# Mutating a minibinder against a YHYH protein

The target is a YHYH protein from Alphaproteobacteria.

Target sequence: MQNSADYFKETEIDATITTQPVYSDTSTDTSLGRIGVALSGAQIFNDYENPDRSVVAIDDQVVHDHVAFLDNCNGHTLVDGTNYHYHGIPVCIAEAAAQAGQHSRMIGVLADGFPVYGNNDVGGIVVVNDDLDACSGHSGPTPEFPEGIYHYHLTADEAPYMIDCYHGEVDVAANNGPGGGGAAPDFAAVADQLGITEAELVGALGDTRPPDFAAAAQALGVSEDDLRAAMPAPGQ

Starting binder sequence: MELEEILKRLGLRAEVSETEDGDLDVEVPRQTAEVVAILVAQLLRGGLKNSPFKDLDDMEIYIIPSEDGRRVIVRFRRKERR

The two are predicted to dock like this:
């Protein structure tokens, strides 16, 4: 097994996320791919599975019908098994840091440099979207910044669950470049594992949501078990 | 140290020390280096009561491999001002 070193690649810190966040009166939409980094080292994504912002990952029927599409911590990898990231409150981090009756502990930093928190405000009050600005943020004290800071909260009740715009000044090109993990799934690798072409795989999966994996497997001449096992998300 | 307490409460496996030259070293697992660099820089600028950097506008941040390839040292050094 020669590829475990790939999971320890150094991330260059230089110039990608500012250490001096600056609040902006205008917001900048987040895009598909990494919008921030969590304390686990995993990437934070926005709400959406697609660039046109029409499919919310937590609410998507396909996501919920595939039990392993998001794991029990609301994360998953890209198709090629890399770039573990969150589309919802990373409950494994947030629960470990949270204390009853207290503001959530910090769970990460967004690309504009402002911190990201779980869904509890001062006093342990559950945060809902009406408590927050349009980018899911507000200013106030946190456990790490008791004098106050602009910060984001993730929420659990209804969309937006994640952060869909930056309210800080941000260099989007530097943070969402080709290596940002927002690339389309690598169906070429899946197709190679199955002994078919990428065009055959994509054609058989179709445009319907959710994909009919039984029908796709039949069309491809592979077993459904093999097709599901080759797909990037763990699940059925 | 106040920084160590904050990092511990956040669940980070961090070892904090000072170098002889007055730099602050934070040794962490490699995968957390980026977020630790950002978090600690922000804490040093405004979040800590007893920060050696509270009077500085600029700092330099280095990622230094440790002999254990699974960990790195994030080093915070004052920039000299003219």
């Amino acid at each position: 097994m020669q590829n475990s070193a790939d999971y320890f690649k150094e991330t260059e810190i230089d110039a990608t996320i500012t250490t001096q966040p600056v609040y902006s009166d205008t917001s900048t939409d987040t895009s598909l791919g990494r919008i921030g980094v969590a304390l686990s080292g995993a990437q934070i994504f926005n709400d959406y599975e697609n660039p046109d912002r029409s499919v919310v990952a937590i609410d998507d029927q396909v996501v919920h019908d595939h039990v392993a599409f998001l794991d029990n911590c609301n994360g998953h990898t890209l198709v090629d098994g890399t770039n573990y990231h969150y589309h919802g409150i990373p409950v494994c981090i947030a629960e470990a840091a949270a204390q009853a009756g207290q503001h959530s502990r910090m769970i990460g930093v967004l690309a504009d440099g402002f911190p990201v928190y779980g869904n509890n405000d001062v006093g342990g009050i559950v945060v809902v979207n009406d408590d927050l600005d349009a980018c899911s943020g507000h200013s106030g004290p946190t456990p790490e910044f008791p004098e106050g800071i602009y910060h984001y909260h993730l929420t659990a009740d209804e969309a937006p669950y994640m952060i869909d715009c930056y309210h800080g000044e941000v260099d989007v090109a530097a943070n969402n470049g080709p290596g940002g993990g927002g690339a389309a799934p690598d169906f070429a690798a899946v197709a190679d594992q199955l002994g078919i072409t990428e065009a055959e795989l994509v054609g058989a999966l179709g445009d319907t949501r959710p994909p009919d994996f039984a029908a796709a497997a039949q069309a491809l001449g592979v077993s459904e078990d093999d097709l599901r096992a080759a797909m990037p998300a763990p699940g059925q | 140290m106040e920084l160590e307490e904050i990092l511990k409460r956040l669940g980070l496996r961090a070892e904090v020390s000072e170098t002889e030259d007055g730099d602050l070293d934070v040794e962490v697992p490699r995968q957390t280096a980026e977020v630790v660099a950002i978090l600690v820089a922000q804490l040093l600028r405004g979040g800590l009561k007893n920060s050696p950097f509270k009077d500085l506008d600029d700092m330099e941040i280095y990622i230094i491999p440790s002999e254990d390839g699974r960990r790195v040292i994030v080093r915070f050094r004052r920039k000299e001002r003219r």

All structures and binding changes described here are a computational model's predictions rather than experimental observations.

## Round 1: A33S, Q42H, G47A

With A33S, Q42H and G47A, the binder is predicted to bind far more weakly, so the starting sequence remains the working design. Binder Q42 originally rests against target T19, P21 and F145 and hydrogen-bonds to the backbone of G113, whereas binder A33 and G47 only graze the surface. Losing the glutamine is a plausible cause, but the mutant cannot be placed reliably enough to tell.

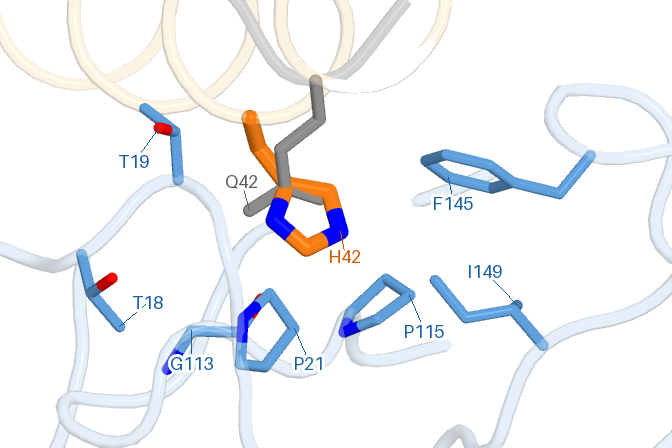
Q42H near target T19, P21, G113 and F145, with the old side chain in gray, the new one in orange and target residues in blue. The close-ups each come from a single predicted structure, whose polar contacts are dashed; a bond that most other predictions lack is treated as absent in the text.

## Round 2: R9N

R9N is predicted to stabilize the complex and joins the working design. In the binder's first helix, R9 lies against target R105, bringing two positive charges together. Neutral asparagine keeps the contact, so the gain probably comes from relieving repulsion.

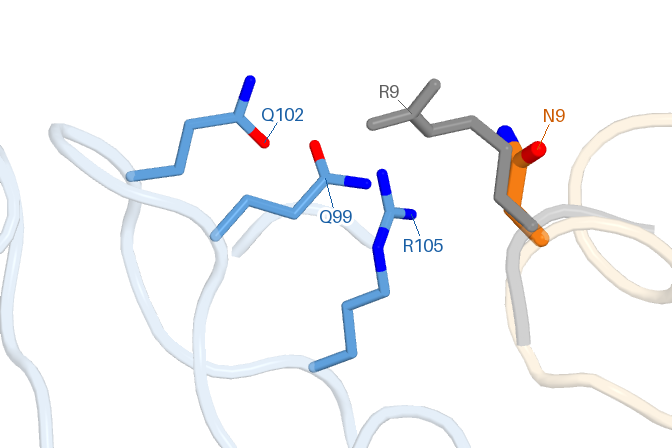
R9N beside target Q99, Q102 and R105.

## Round 3: E27D, I61S, I63S

Together, E27D, I61S and I63S score about level with the working design and are not kept. Both isoleucines, on the binder's third strand, lean on target I13, while their backbones hydrogen-bond to target I13 and T11. With the smaller serines, the binder shifts, loses its salt bridges to target E10 and brushes target P185, F187 and P232 to P234. Binder position 27 makes no lasting contact in either form.

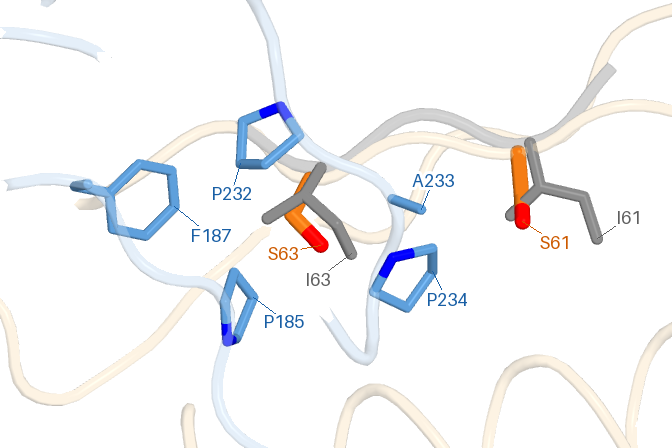
I61S and I63S near target P185, F187 and P232 to P234, with the old binder laid onto the new pose.

## Round 4: A33I, E34L, D68S

The combination of A33I, E34L and D68S is predicted to destabilize the complex and is dropped. In the binder's second helix, E34 gives up a salt bridge with target R34 for a leucine contact with target V37. The binder also shifts, pulling its I61 off target I13. Neither I33 nor S68 engages the target, and the mutations' separate effects are unknown.

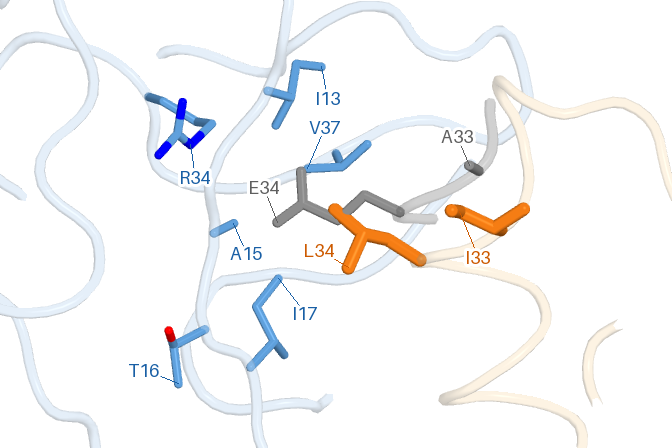
E34L and A33I with target I13, I17, R34 and V37.

## Round 5: L43E, R45M, Y62E, E67A

A variant carrying L43E, R45M, Y62E and E67A scores far below the working design and is discarded. Beforehand, binder L43 sits against target E144 and F145, R45 hydrogen-bonds to target T19, Y62 lies along target E10 to E12, and E67 touches target F8. Both new glutamates would face acidic residues, which suggests repulsion, though the mutant has no trustworthy pose to support this.

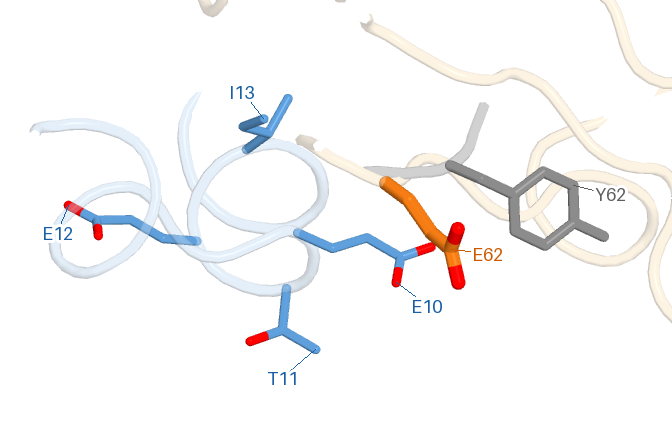
Y62E alongside target E10, T11, E12 and I13.

## Round 6: L56A, I61S, I63S

With L56A, I61S and I63S, the binder is predicted to bind more tightly and becomes the working design. Its third strand leaves target E10 to I13 for another patch, where S63 rests on target P185 and forms a backbone hydrogen bond with target P232. Binder E15 and E27 gain salt bridges to target R209, and binder R30 hydrogen-bonds to the backbone of P185.

The same serines brought no gain in round 3, so their context appears to matter. Loop position 56 has no steady contact with the target before or after.

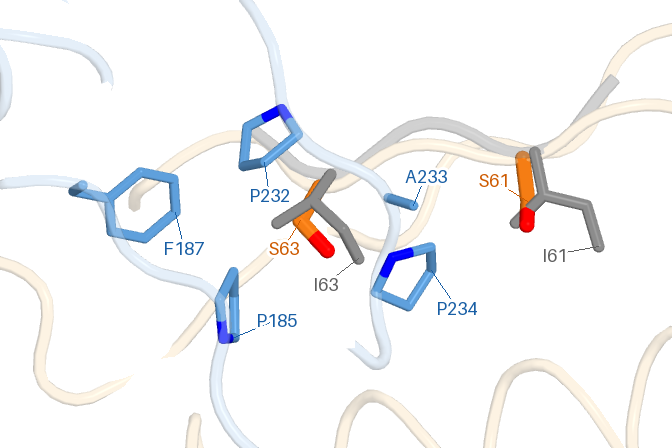
I61S and I63S by target P185, F187, P232 and P234, with the old binder superimposed on the new pose.

## Round 7: E27D

E27D alone leaves predicted binding essentially unchanged and is not adopted. The shorter aspartate, on the binder's second strand, only just reaches target R209, so the glutamate's salt bridge seems dispensable.

This variant differs from that of round 3 only by L56A, yet it matches an improved working design. That points to a benefit from the alanine, which no direct contact explains.

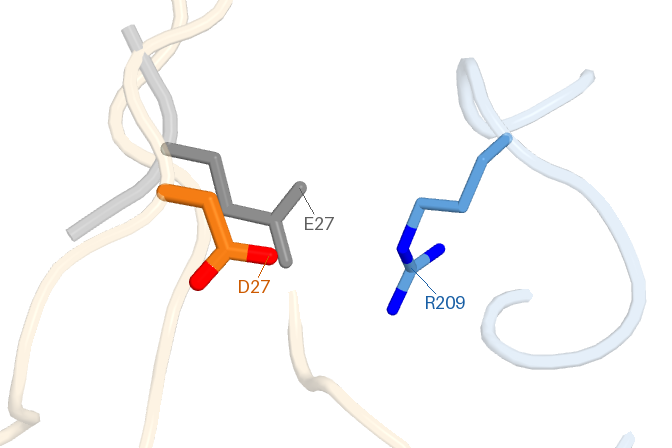
E27D next to target R209.

## Round 8: E34V

E34V scores on a par with the working design, which keeps E34. The salt bridge to target R34 disappears, but valine settles against target A183 and P234 and makes a backbone hydrogen bond with A183. The new contacts may offset the loss.

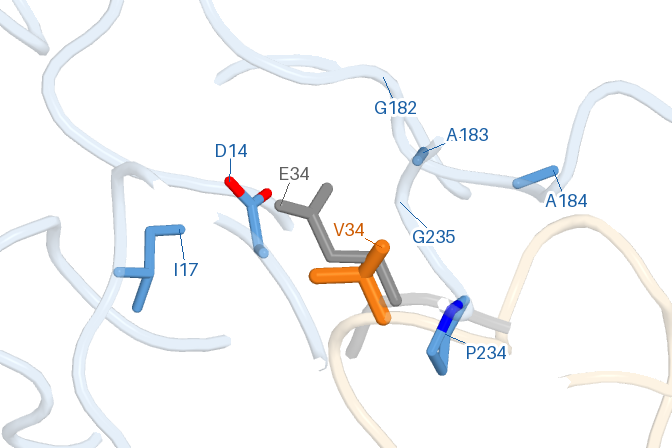
E34V among target G182, A183, P234 and G235.

## Round 9: Q31S, Q42A, Y62I, I64F

Q31S, Q42A, Y62I and I64F are together predicted to destabilize the complex severely, and none is kept. Alanine cannot make the side-chain hydrogen bonds of glutamine, and the link from position 42 to target G113 fades to a light touch. As the binder shifts, position 62 leaves target M231, position 64 leaves the hydrophobic group of target L205, P211, F213 and M231, and position 31 loses its faint contacts. Both helix and strand are disturbed, so no single mutation can be blamed.

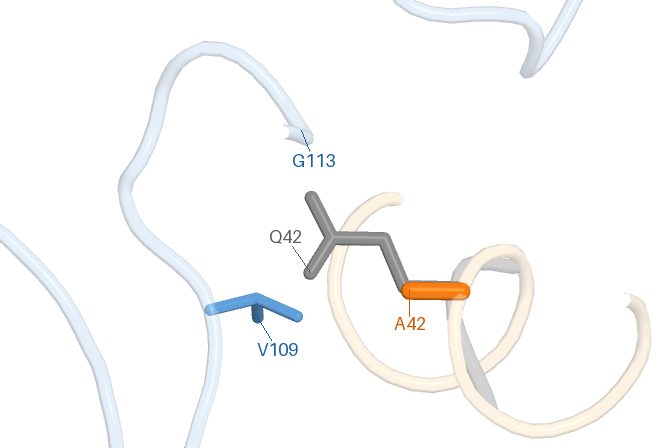
Q42A near target V109 and G113, with the old binder overlaid on the new pose.

## Round 10: I38E

The I38E mutant is predicted to bind much more weakly and is rejected. I38, midway along the binder's second helix, nestles against target I17 and V109. Glutamate finds no stable partner, and the displaced binder also loses the contacts of its V35 with target A38 and L39. The likely reason is the cost of stripping water from a charge to place it on a hydrophobic surface.

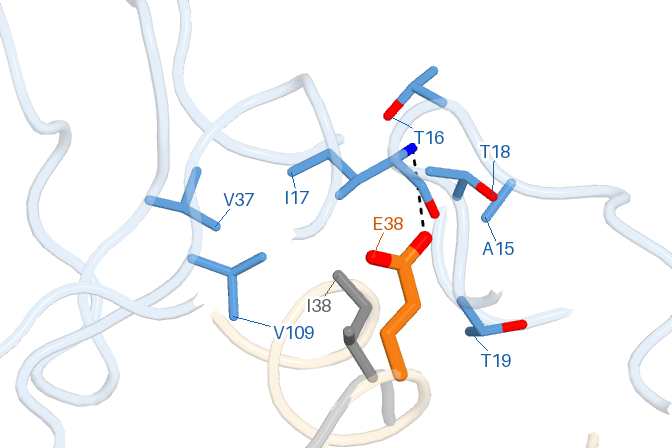
I38E with target I17, T19, V37 and V109.

## Round 11: L12A

L12A scores below the working design, so leucine stays. This binder loop residue only skims target L39, and alanine loses even that. So slight a contact hardly explains the result. Binder A33 and I64 also lose contacts, with target P234 and M231 respectively, so L12 may help support the binder's shape.

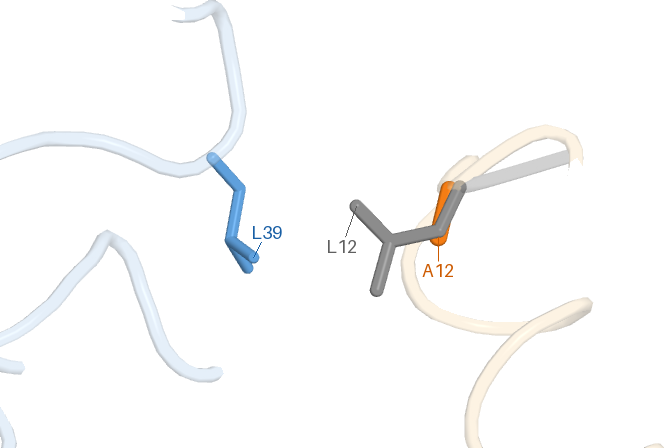
L12A beside target L39.

## Round 12: E15F, E27F, R45I, E67Q

With E15F, E27F, R45I and E67Q, the design is predicted to bind more weakly and is set aside. The phenylalanines remove both salt bridges to target R209, while I45 loses the arginine's hydrogen bond to target T19 and its contact with target Q20. Binder Q67 gains a hydrogen bond to the backbone of target G206, but this and other new contacts apparently do not compensate.

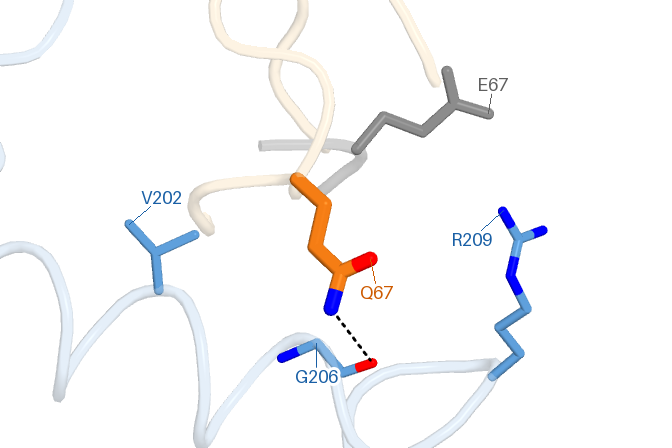
E67Q near target V202, G206 and R209.

## Round 13: S63T, P65T, D68N

The set S63T, P65T and D68N scores far below the working design and goes no further. Binder P65, in a loop, had fitted against hydrophobic target F187, V202 and L205. In the mutant this region moves away: T65 makes a backbone hydrogen bond with target K9, T63 grazes target E10 and T11, and N68 has no steady partner. The salt bridges to target R209 also go. Losing the rigid, nonpolar proline may contribute, but that mutation is not tested alone.

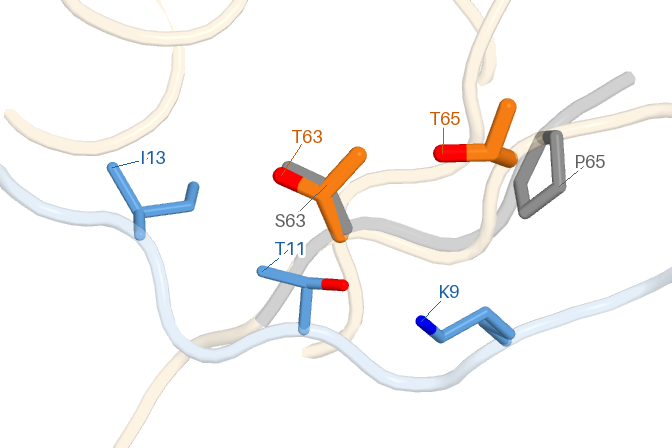
P65T and S63T by target K9, T11 and I13, with the old binder laid onto the new pose.

## Round 14: S63E

S63E is predicted to leave the complex about as stable as before, and serine is retained. The binder's third strand nevertheless returns to its earlier site, with E63 lying on target I13 and forming a backbone hydrogen bond with target T11. The bonds to target P185, P232 and R209 are lost. The strand thus seems to have two comparable placements, and relocation alone probably does not explain round 13.

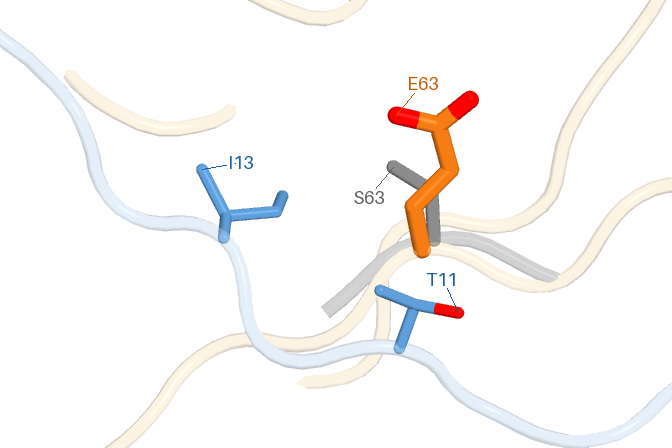
S63E near target T11 and I13, with the old binder superimposed on the new pose.

## Round 15: V35Y

V35Y is predicted to destabilize the complex greatly and is discarded. Valine, on the binder's second helix, fits against target V37, A38 and L39. Tyrosine instead ends up by target E49, V55 and F69, and binder N9 and L10 lose contacts as the pose changes. The ring is probably too bulky for the original site.

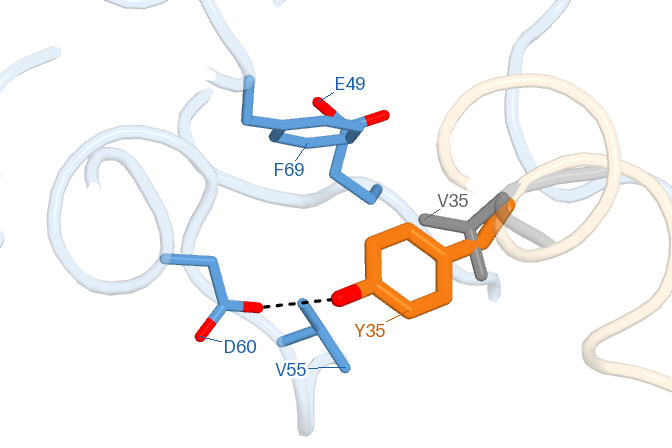
V35Y with target E49, V55, D60 and F69, with the old binder overlaid on the new pose.

## Round 16: E20P, E27D, G47S, M59V

Combining E20P, E27D, G47S and M59V gives a binder that scores above the working design and replaces it. Binder P20 and V59 now lightly touch target P210 and T19, respectively. S47 brushes target E144 and F145 as glycine did, and D27 keeps the salt bridge to target R209, unlike in round 7.

Elsewhere, binder T19 meets target P210 and binder D58 hydrogen-bonds to target Q20, while some other contacts lapse. The gain may reflect small adjustments in fit, but cannot be assigned to one mutation.

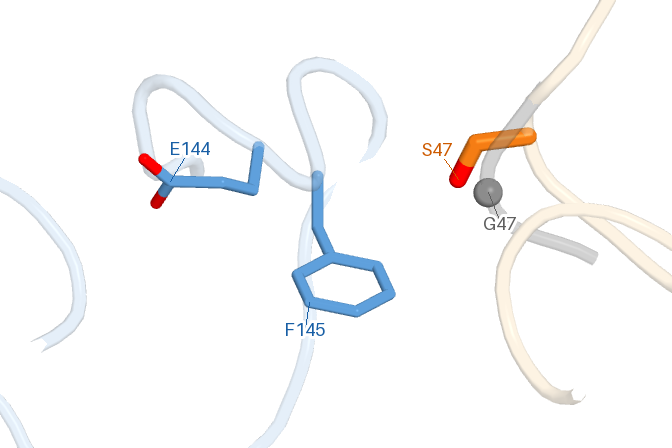
G47S beside target E144 and F145.

## Round 17: I38L

With I38L, the binder is predicted to bind more weakly, so isoleucine stays. Both side chains lie against target I17 and V109, leaving the difference unexplained by contacts. Isoleucine branches closer to the backbone and may match this surface better. Taken with I38E, this suggests that both shape and hydrophobicity matter here.

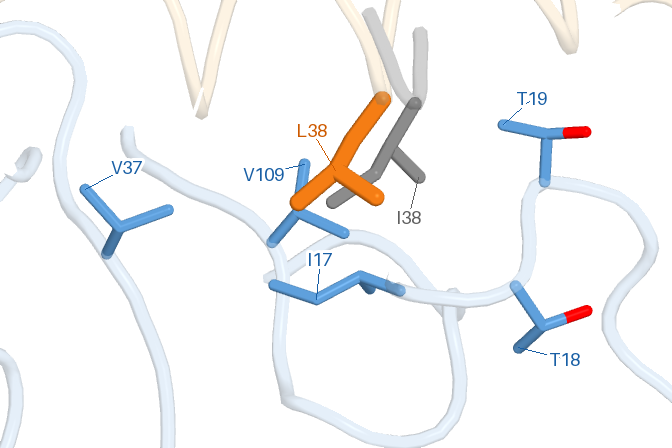
I38L among target I17, T19, V37 and V109.

## The final design

The best design comes from round 16 and is predicted to bind far more tightly than the start. It carries R9N, E20P, E27D, G47S, L56A, M59V, I61S and I63S.

Final sequence: MELEEILKNLGLRAEVSETPDGDLDVDVPRQTAEVVAILVAQLLRGSLKNSPFKDADDVESYSIPSEDGRRVIVRFRRKERR

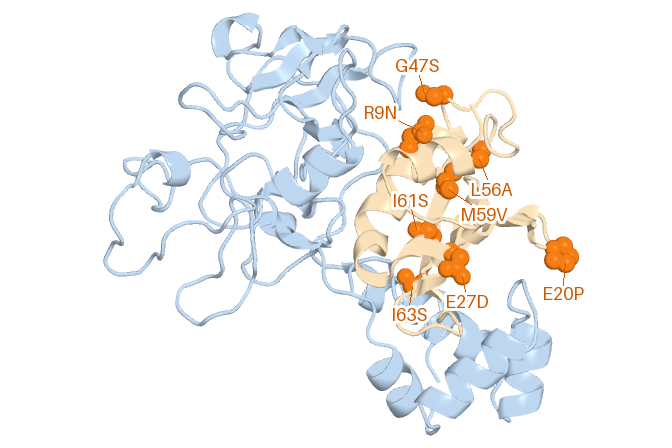
The whole final complex, with the target in pale blue, the binder in pale orange and side chains that differ from the start as orange spheres.

## What this target wants from a binder

The predictions favor a closely fitting hydrophobic face on the binder's second helix: compact V35 against target V37 to L39, and I38 against target I17 and V109. Single mutations support both choices, along with leucine at binder position 12 and neutral asparagine at position 9, opposite target R105. Binder Q42, bonded to the backbone of target G113, and L43, against target F145, also look worth keeping, though they are only changed in combinations.

In the favored pose, binder Y62, I64 and P65 cover a hydrophobic patch formed by target F187, V202, L205, P211, F213 and M231, while acidic binder residues 15 and 27 pair with target R209. This arrangement arrives with serines at binder positions 61 and 63 and alanine at 56. There is some latitude: valine at 34, aspartate at 27 and glutamate at 63 each make little predicted difference.

The predictions argue against glutamate or even leucine at binder position 38, a bulky ring at 35, alanine at 12 and a positive charge facing target R105. More tentatively, they discourage acidic side chains at 43 and 62, and stripping the binder of both its partners for target R209.